# Side-Chain Replacements in a Nanobody Against a DUF2764 Family Protein

Target, a DUF2764 family protein from a Bacillota bacterium: MRNYFYTVAALETVRLGEKAPISEEKFLQFAEDTMDAKDYQVLLKSRWGLTEPTGSPFADRILSWEKELRLELAKARILKLDFDRAPVLPDSDGNYSLQEQVRAVMALDSPLDAERFLDNLRWSFLENMGACHFFDLEALVVYYLKLQLALRQEKFREELGRESFEKAYAAVSENFNMTTL

Starting nanobody: QVKLEESGGGSVQTGGSLRLTCAASGRISGIRAMGWFRQAPGKEREFVSGINLEEGNAGYADSVKGRFTISRDNAKNTVDLQMNSLKPEDTAIYYCAAVSPGSLRSPGDGLGYWGQGTQVTVSS

Predicted starting complex, target first:
């Protein structure tokens, strides 16, 4: 079993809602330089939204869970748009927790808040999956998936801040035009 | 600079126990993790155990899981390796290592802090 003590220990902690400590490009370059080639290929395939086998049952389990989450979301979104049916979502003993989480996110008014809720759910799942993995391939898979979430939320904050600035700038520009013209 | 000093090595019989200690000194505020590696004669240096100094999470090589326990004392800047149920295959020089983040260079550059090693000998 290969260990990645040096690789893991050299990386700064990723925290959701904070600026990512490293770019995806720099992380992948560092991982390529310090990991076994087969394990690096597993890492490259450990991406949210992909369903291709990674070569790791651990990574595959995470991505399969996320696929099930996306399926439950799609079902809930379709039902919300169909006013001719007022169906109750099918209950499944195996999906009770996901169905409750999907109901909670569907009640949120803001699409940005919904995406943040979903990323927090993904983060919590990663915390559970990575609980006993500290200096191995699995720890790096969890790290990379966490990094992807942090980078996604960083983009959301930038887009929101830009939109708010543009609205404020437009209001100021209108006032200046009225007074200076 | 960081200096690492190992202690607690020695000889024991199969089934015995030893406790290794690594004391860190110098500019230690940047160290994220400390760990133990070992090298048997004619073999490559291999990972034994490591601990994250901020979170306290510990990891172990498969060959030592359940027998070895790593712990830290942040007040003393030490890391201990409790080695139980020792086997002749555990005979090696045990090295303490420390890692500082912030440089994403080769592993040797990123882990530029090694102790001088302490001998552990387990007799049949």
């Amino acid at each position: 079993m290969r260990n990645y003590f040096y690789t893991v220990a050299a990386l700064e902690t990723v925290r959701l809602g904070e600026k990512a400590p490293i770019s995806e490009e720099k992380f992948l370059q560092f991982a390529e330089d310090t990991m076994d080639a087969k394990d690096y290929q597993v890492l490259l395939k450990s991406r949210w939204g992909l369903t291709e086998p990674t070569g790791s049952p651990f990574a595959d389990r995470i991505l399969s869970w996320e696929k099930e989450l996306r399926l439950e979301l799609a079902k809930a979104r379709i039902l919300k748009l169909d006013f001719d049916r007022a169906p109750v979502l099918p209950d499944s003993d195996g999906n009770y927790s996901l169905q409750e989480q999907v109901r909670a996110v569907m009640a949120l008014d803001s699409p940005l808040d919904a995406e943040r809720f979903l990323d927090n759910l993904r983060w919590s799942f990663l915390e559970n999956m990575g609980a006993c993995h500290f200096f191995d391939l699995e720890a790096l898979v969890v790290y990379y998936l966490k990094l992807q979430l942090a980078l996604r939320q960083e983009k959301f904050r930038e887009e929101l801040g830009r939109e708010s600035f543009e609205k404020a700038y437009a209001a100021v520009s209108e006032n200046f035009n009225m007074t200076t013209l | 600079q960081v200096k690492l000093e190992e202690s607690g090595g020695g000889s024991v019989q199969t089934g015995g126990s030893l406790r290794l200690t690594c004391a860190a000194s110098g500019r230690i505020s940047g160290i994220r993790a400390m760990g133990w590696f070992r090298q048997a004669p004619g073999k490559e240096r291999e990972f034994v155990s490591g601990i994250n100094l901020e979170e306290g999470n510990a990891g172990y090589a498969d060959s030592v899981k359940g027998r070895f326990t790593i712990s830290r004392d942040n007040a003393k800047n030490t890391v201990d390796l409790q080695m139980n149920s020792l086997k002749p295959e555990d005979t090696a020089i045990y090295y303490c290592a420390a890692v500082s983040p912030g440089s994403l260079r080769s592993p040797g550059d990123g882990l530029g802090y090694w102790g001088q090693g302490t001998q552990v000998t387990v007799s049949s």

The site combines the target's helical F5, Y6, A9, A10 and F30 with loop residues including L11, E12, I22, F134 and F135. The nanobody meets it with its three binding loops (CDR1–3) and framework residues F37, F47 and W114. Numbering is sequential along each chain and follows no antibody scheme.

All structures and binding effects here are predictions; none is measured. Each mutant is compared with the parent sequence, the best design up to that point.

## 1. M34→F, N57→W, V99→I

These replacements, one in each CDR, are predicted to reduce binding. In the parent sequence, M34 grazes target F5, N57 rests on target F134, and V99 packs against target F5, A9 and A10. The mutant has no reliable pose. Every new side chain is bulkier, so crowding is plausible, but no single replacement can be blamed.

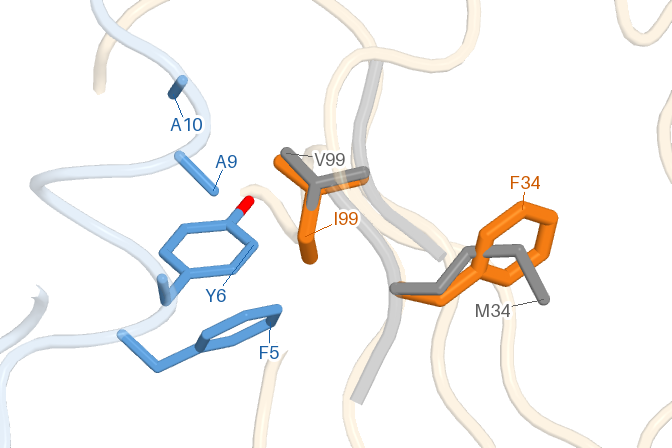
V99→I and M34→F near target F5, Y6, A9 and A10, with old side chains gray, new ones orange and target residues blue. Only one of the repeated predictions is pictured each time, with dashes for its possible hydrogen bonds; the description keeps to bonds found in a majority of the models.

## 2. M34→I, G50→F

With M34→I in CDR1 and G50→F in CDR2, the computed result is far worse than the parent sequence. Both original residues lie at the edge of target F5, and G50 also brushes target F135. The mutant cannot be placed with confidence. Glycine has no side chain, and its position may lack room for a ring.

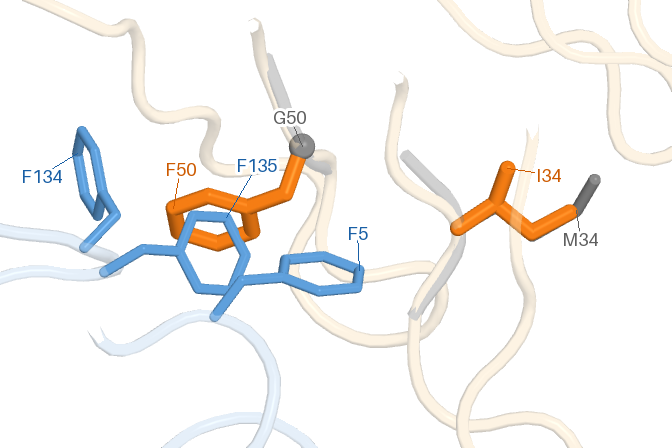
G50→F and M34→I laid onto the parent's pose, near target F5, F134 and F135.

## 3. E55→N

Given E55→N in CDR2, the mutant is expected to surpass the parent sequence. E55 only skims target T13, and the neutral N55 has no lasting contact. Elsewhere, binder G102 gains a backbone-to-backbone hydrogen bond with target A10, while binder R32 loses target E12 and T13, and binder F47 loses target F135. These contacts do not clearly explain the gain. N55 is carried forward.

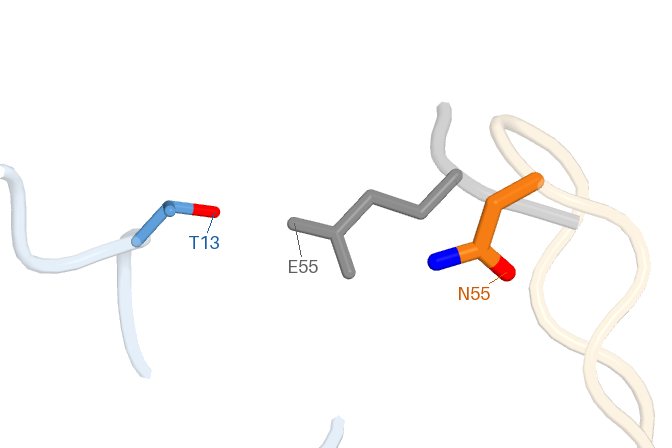
E55→N beside target T13.

## 4. R32→N, S100→P

The predicted effect of R32→N in CDR1 and S100→P in CDR3 is weaker engagement. R32 hydrogen-bonds to the backbone of target L11, whereas the shorter N32 bonds to that of target A9. P100, like the serine, scarcely meets target A9 and A10. Binder R105 gains a backbone hydrogen bond to target Y6, but binder W114 leaves that ring. Proline may constrain the loop unfavorably, although its effect is not isolated.

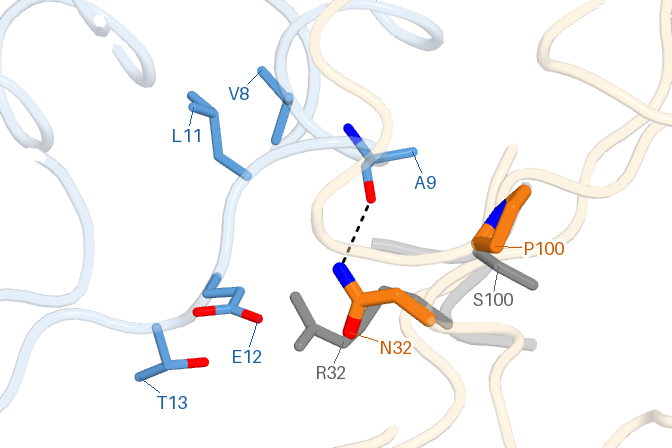
R32→N and S100→P near target A9, L11, E12 and T13.

## 5. G50→D, G59→R, L104→H

This mutant, altered in CDR2 and CDR3, is modelled as far worse than the parent sequence. G50 lies lightly against target F5 and F135, G59 against target F134 and F135, and L104 packs on target I22 and F30. No dependable pose emerges afterward. Placing charges beside aromatic rings and losing leucine's nonpolar packing could each contribute.

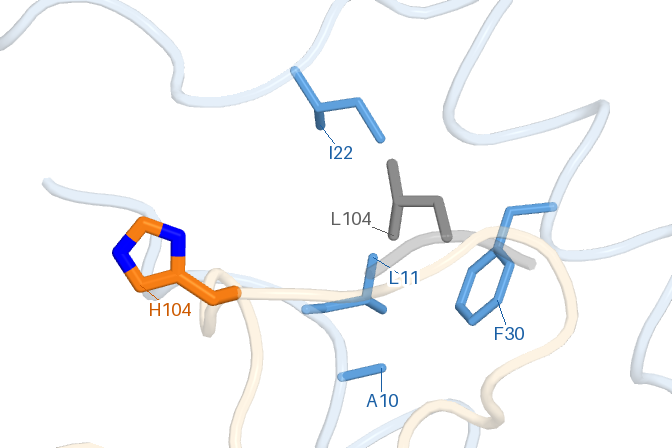
L104→H laid onto the parent's pose, near target A10, L11, I22 and F30.

## 6. G102→P

Given G102→P in CDR3, binding is expected to fall short of the parent sequence. The backbone hydrogen bond from G102 to target A10 gives way to simple packing. Proline lacks an amide hydrogen and restricts backbone angles, either of which could explain the loss. Binder V99 and W114 also lose target Y6, although binder L111 gains a backbone hydrogen bond to it and binder F47 regains target F135.

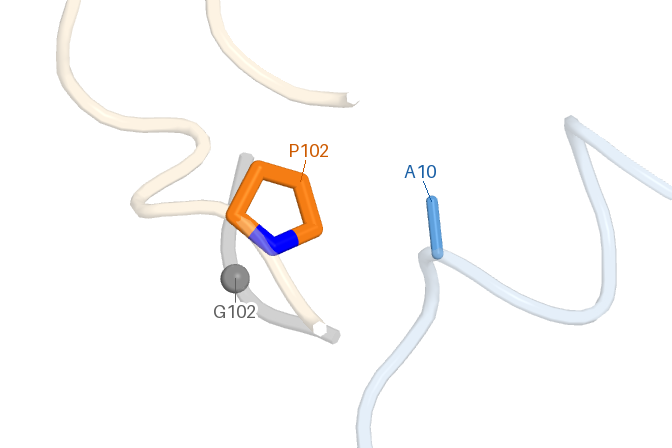
G102→P beside target A10.

## 7. N52→F, S103→V

N52→F in CDR2 and S103→V in CDR3 improve predicted engagement. N52 hardly reaches target F135, but F52 packs against target V8, F134 and F135, a hydrophobic cluster suited to an aromatic ring. V103, like the serine, only brushes target A10. Binder R32 recovers target T13 and binder F47 recovers target F135, while binder L104 loosens from target I22. The ring is the likelier contributor, but the pair is tested together, and both are carried forward.

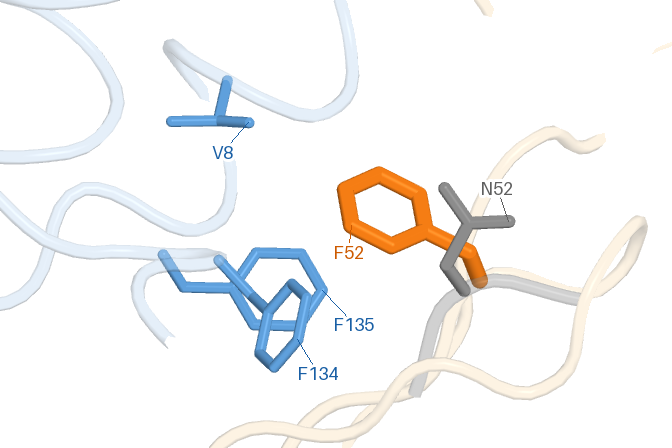
N52→F among target V8, F134 and F135.

## 8. F52→Y, G59→N, P107→M

These CDR2 and CDR3 replacements give a far worse prediction than the parent sequence. Y52 keeps target F134 and F135 but loses V8, perhaps because its hydroxyl suits the nonpolar cluster poorly. N59 packs on target F135, which glycine only grazed, and binder F47 loses that contact. P107 rests on target D33, whereas M107 merely skims target F30. The responsibility may be shared.

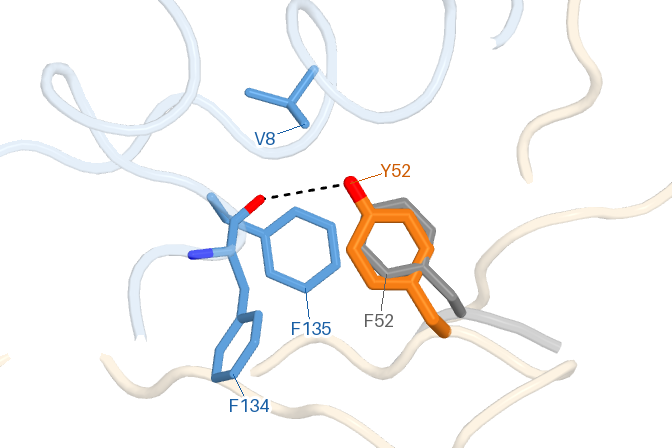
F52→Y near target V8, F134 and F135.

## 9. R32→L, G59→L

With leucine at CDR1 position 32 and CDR2 position 59, the mutant is expected to fall far short of the parent sequence. R32 packs on target A9 and hydrogen-bonds to target T13 and the L11 backbone, bonds that a leucine side chain cannot make. G59 sits at the margin of target F134 and F135. The mutant has no trustworthy pose, leaving the cause uncertain.

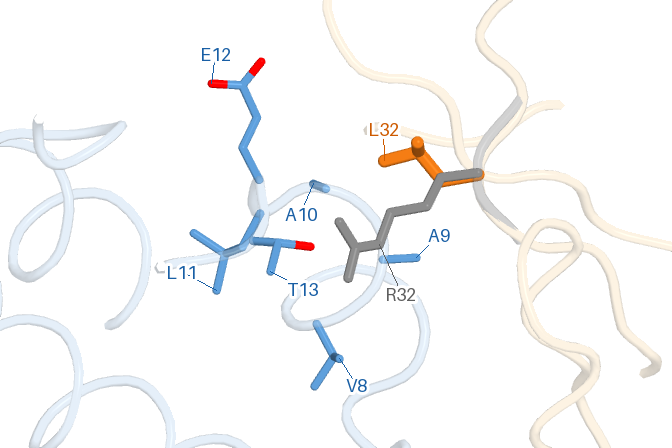
R32→L laid onto the parent's pose, near target A9, L11, E12 and T13.

## 10. R32→S, G50→L, S100→M

These replacements, one per CDR, greatly reduce predicted engagement. S32 gives up arginine's hydrogen bonds and only grazes target A9, while M100, like serine, hardly meets target A10. L50 packs on target F5, but the pose shifts: binder A33 loses target F5 and F135, and binder F47 loses target N3. Binder R105 gains a backbone hydrogen bond to target Y6. A side chain at 50 may displace its neighbors, consistent with mutants 2 and 5.

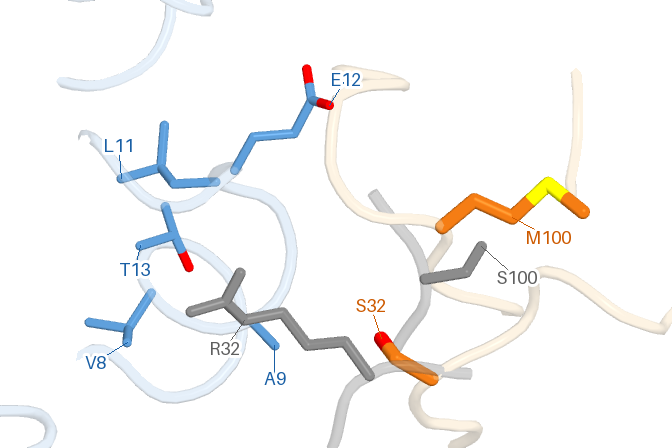
R32→S and S100→M near target A9, L11, E12 and T13.

## 11. R32→N, L104→Q, G108→E

The computed result for R32→N in CDR1 with L104→Q and G108→E in CDR3 is better than the parent sequence. L104 by now only brushes target I22. Q104 packs on target E12, P21 and I22, hydrogen-bonds to E12, and makes a backbone hydrogen bond with target K26. Binder R105 gains a salt bridge to target E12. N32 trades arginine's contacts for a bond to the target A9 backbone, and position 108 has no steady contact before or after.

Glutamine's length and amide plausibly suit this partly polar patch, though no replacement is isolated. All three are carried forward, so N32 is evidently tolerated despite mutant 4.

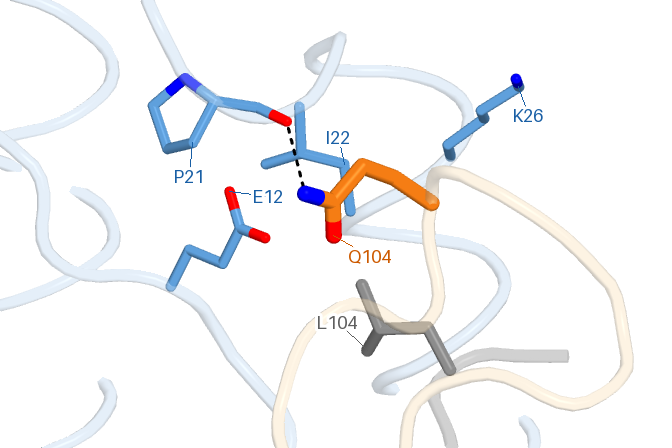
L104→Q near target E12, P21, I22 and K26, with the old binder laid onto the new pose.

## 12. G59→E, R105→G

Given G59→E in CDR2 and R105→G in CDR3, the mutant is expected to roughly equal the parent sequence. Unlike glycine, E59 packs on target F134 and F135 and hydrogen-bonds to their backbone, but it also meets the like-charged target D136. G105 replaces the salt bridge with backbone hydrogen bonds to target E12 and P21.

Binder Q104 now bonds to target E12 through backbone instead, and binder P107 gains target L11 and I22. Binder F47 loses target F135, and binder V103 loses target F30. Gains and losses may cancel, and the parent sequence stays.

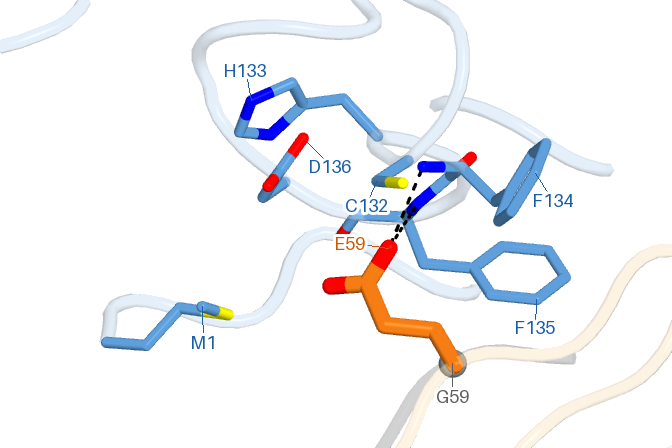
G59→E near target F134, F135 and D136.

## 13. E54→R

E54→R in CDR2 leaves predicted engagement comparable to the parent sequence. E54 has no persistent target contact, and R54 lies near the like-charged target R15. Any repulsion appears small, perhaps because the position is peripheral. The replacement is not kept.

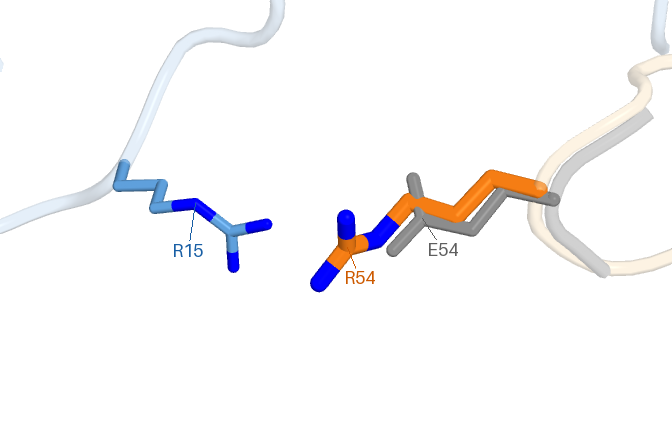
E54→R near target R15.

## 14. G35→P, Q104→N

G35→P in CDR1 with Q104→N in CDR3 is modelled as far worse than the parent sequence. G35 grazes target F5, and Q104 engages target E12, P21, I22 and K26. The mutant finds no convincing pose. Proline may distort the strand at 35, and asparagine carries its amide on a shorter arm than glutamine.

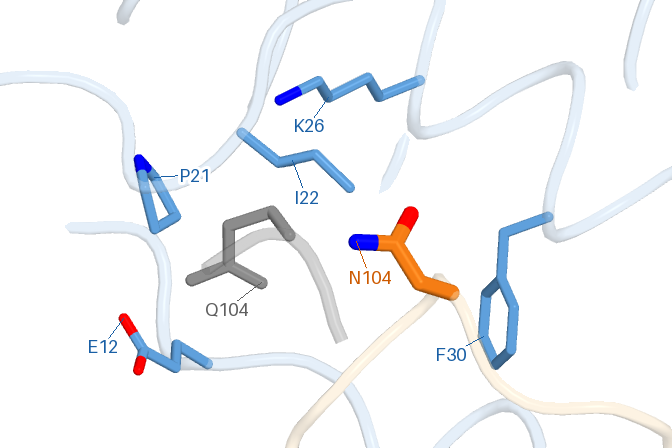
Q104→N laid onto the parent's pose, near target E12, P21, I22 and K26.

## 15. S100→P, Q104→N, G110→E

Given these CDR3 replacements, the mutant is expected to bind less well than the parent sequence. N104 retains only a glancing contact with target K26, suggesting insufficient reach. E110 loses glycine's backbone hydrogen bond to target Y6, while position 100 still only skims target A9 and A10. Binder V103 gains target I22, but binder P101 loses target A10 and binder R105 loses its salt bridge to target E12.

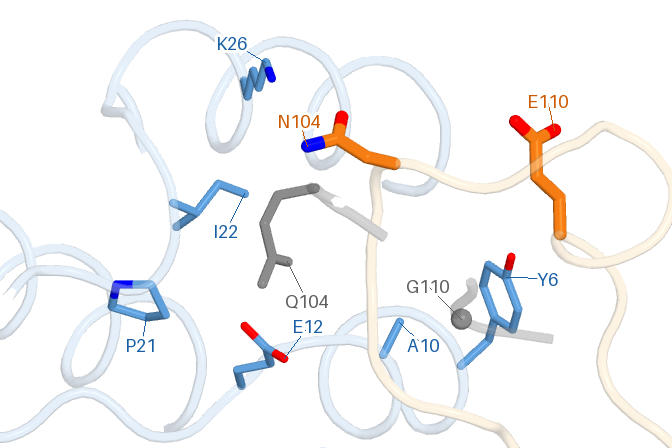
Q104→N and G110→E near target Y6, E12, P21, I22 and K26.

## 16. F52→L, V103→F, G110→F

F52→L in CDR2 with V103→F and G110→F in CDR3 sharply reduces predicted engagement. L52 holds target F135 but loses V8 and F134. Position 103 moves from target A10 and F30 to L11, E12, P21 and I22, and F110 packs on target Y6 and A10 without glycine's hydrogen bond.

The pose shifts, and binder E54 gains a salt bridge to target R15. Binder A33 and F47 lose target F135, and binder V99 loses target A10. The added rings may pry the original interface apart.

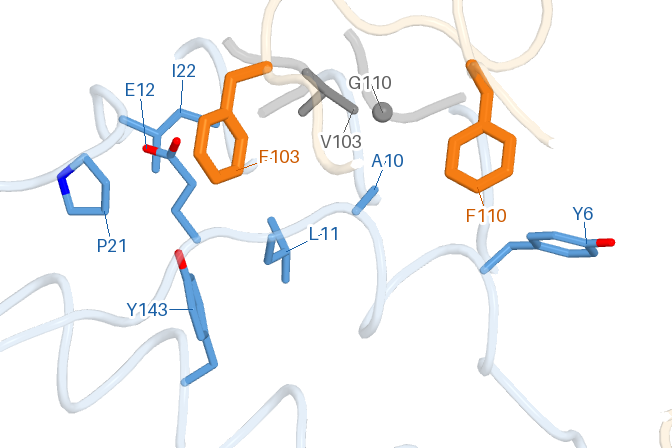
V103→F and G110→F near target Y6, A10, L11, E12, P21 and I22.

## The resulting design

Mutant 11 is the best overall, with a confidently modelled interface and far better predicted binding than the start. It carries R32→N, N52→F, E55→N, S103→V, L104→Q and G108→E.

Final sequence: QVKLEESGGGSVQTGGSLRLTCAASGRISGINAMGWFRQAPGKEREFVSGIFLENGNAGYADSVKGRFTISRDNAKNTVDLQMNSLKPEDTAIYYCAAVSPGVQRSPEDGLGYWGQGTQVTVSS

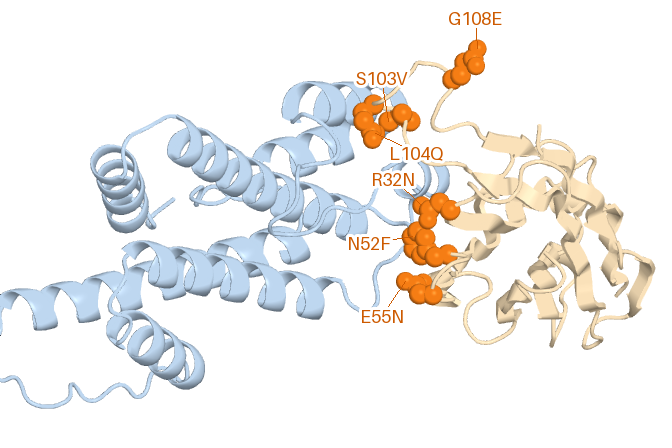
The whole final complex, with the target pale blue, the binder pale orange and side chains that differ from the start as orange spheres.

## What the target wants

The predictions favor a close-fitting hydrophobic core. Binder A33, F37, F47 and V99 cover target F5, while F52 spans target V8, F134 and F135, assisted by N57 on F134. In CDR3, P101 and V103 pack on target A10, and glycines 102 and 110 make backbone hydrogen bonds with target A10 and Y6.

At the edge, they favor polar side chains with suitable reach: binder N32 for the target A9 backbone, Q104 for target E12, P21 and I22, and R105 for target E12, although its salt bridge can be traded for other contacts.

They disfavor proline at binder position 102. With less certainty, since these replacements come in combinations, they also disfavor side chains at 50 and 110, proline at 35 or 100, changes at 34, tyrosine or leucine at 52, and asparagine at 104. Added bulk appears to help where it fills available space without displacing existing contacts.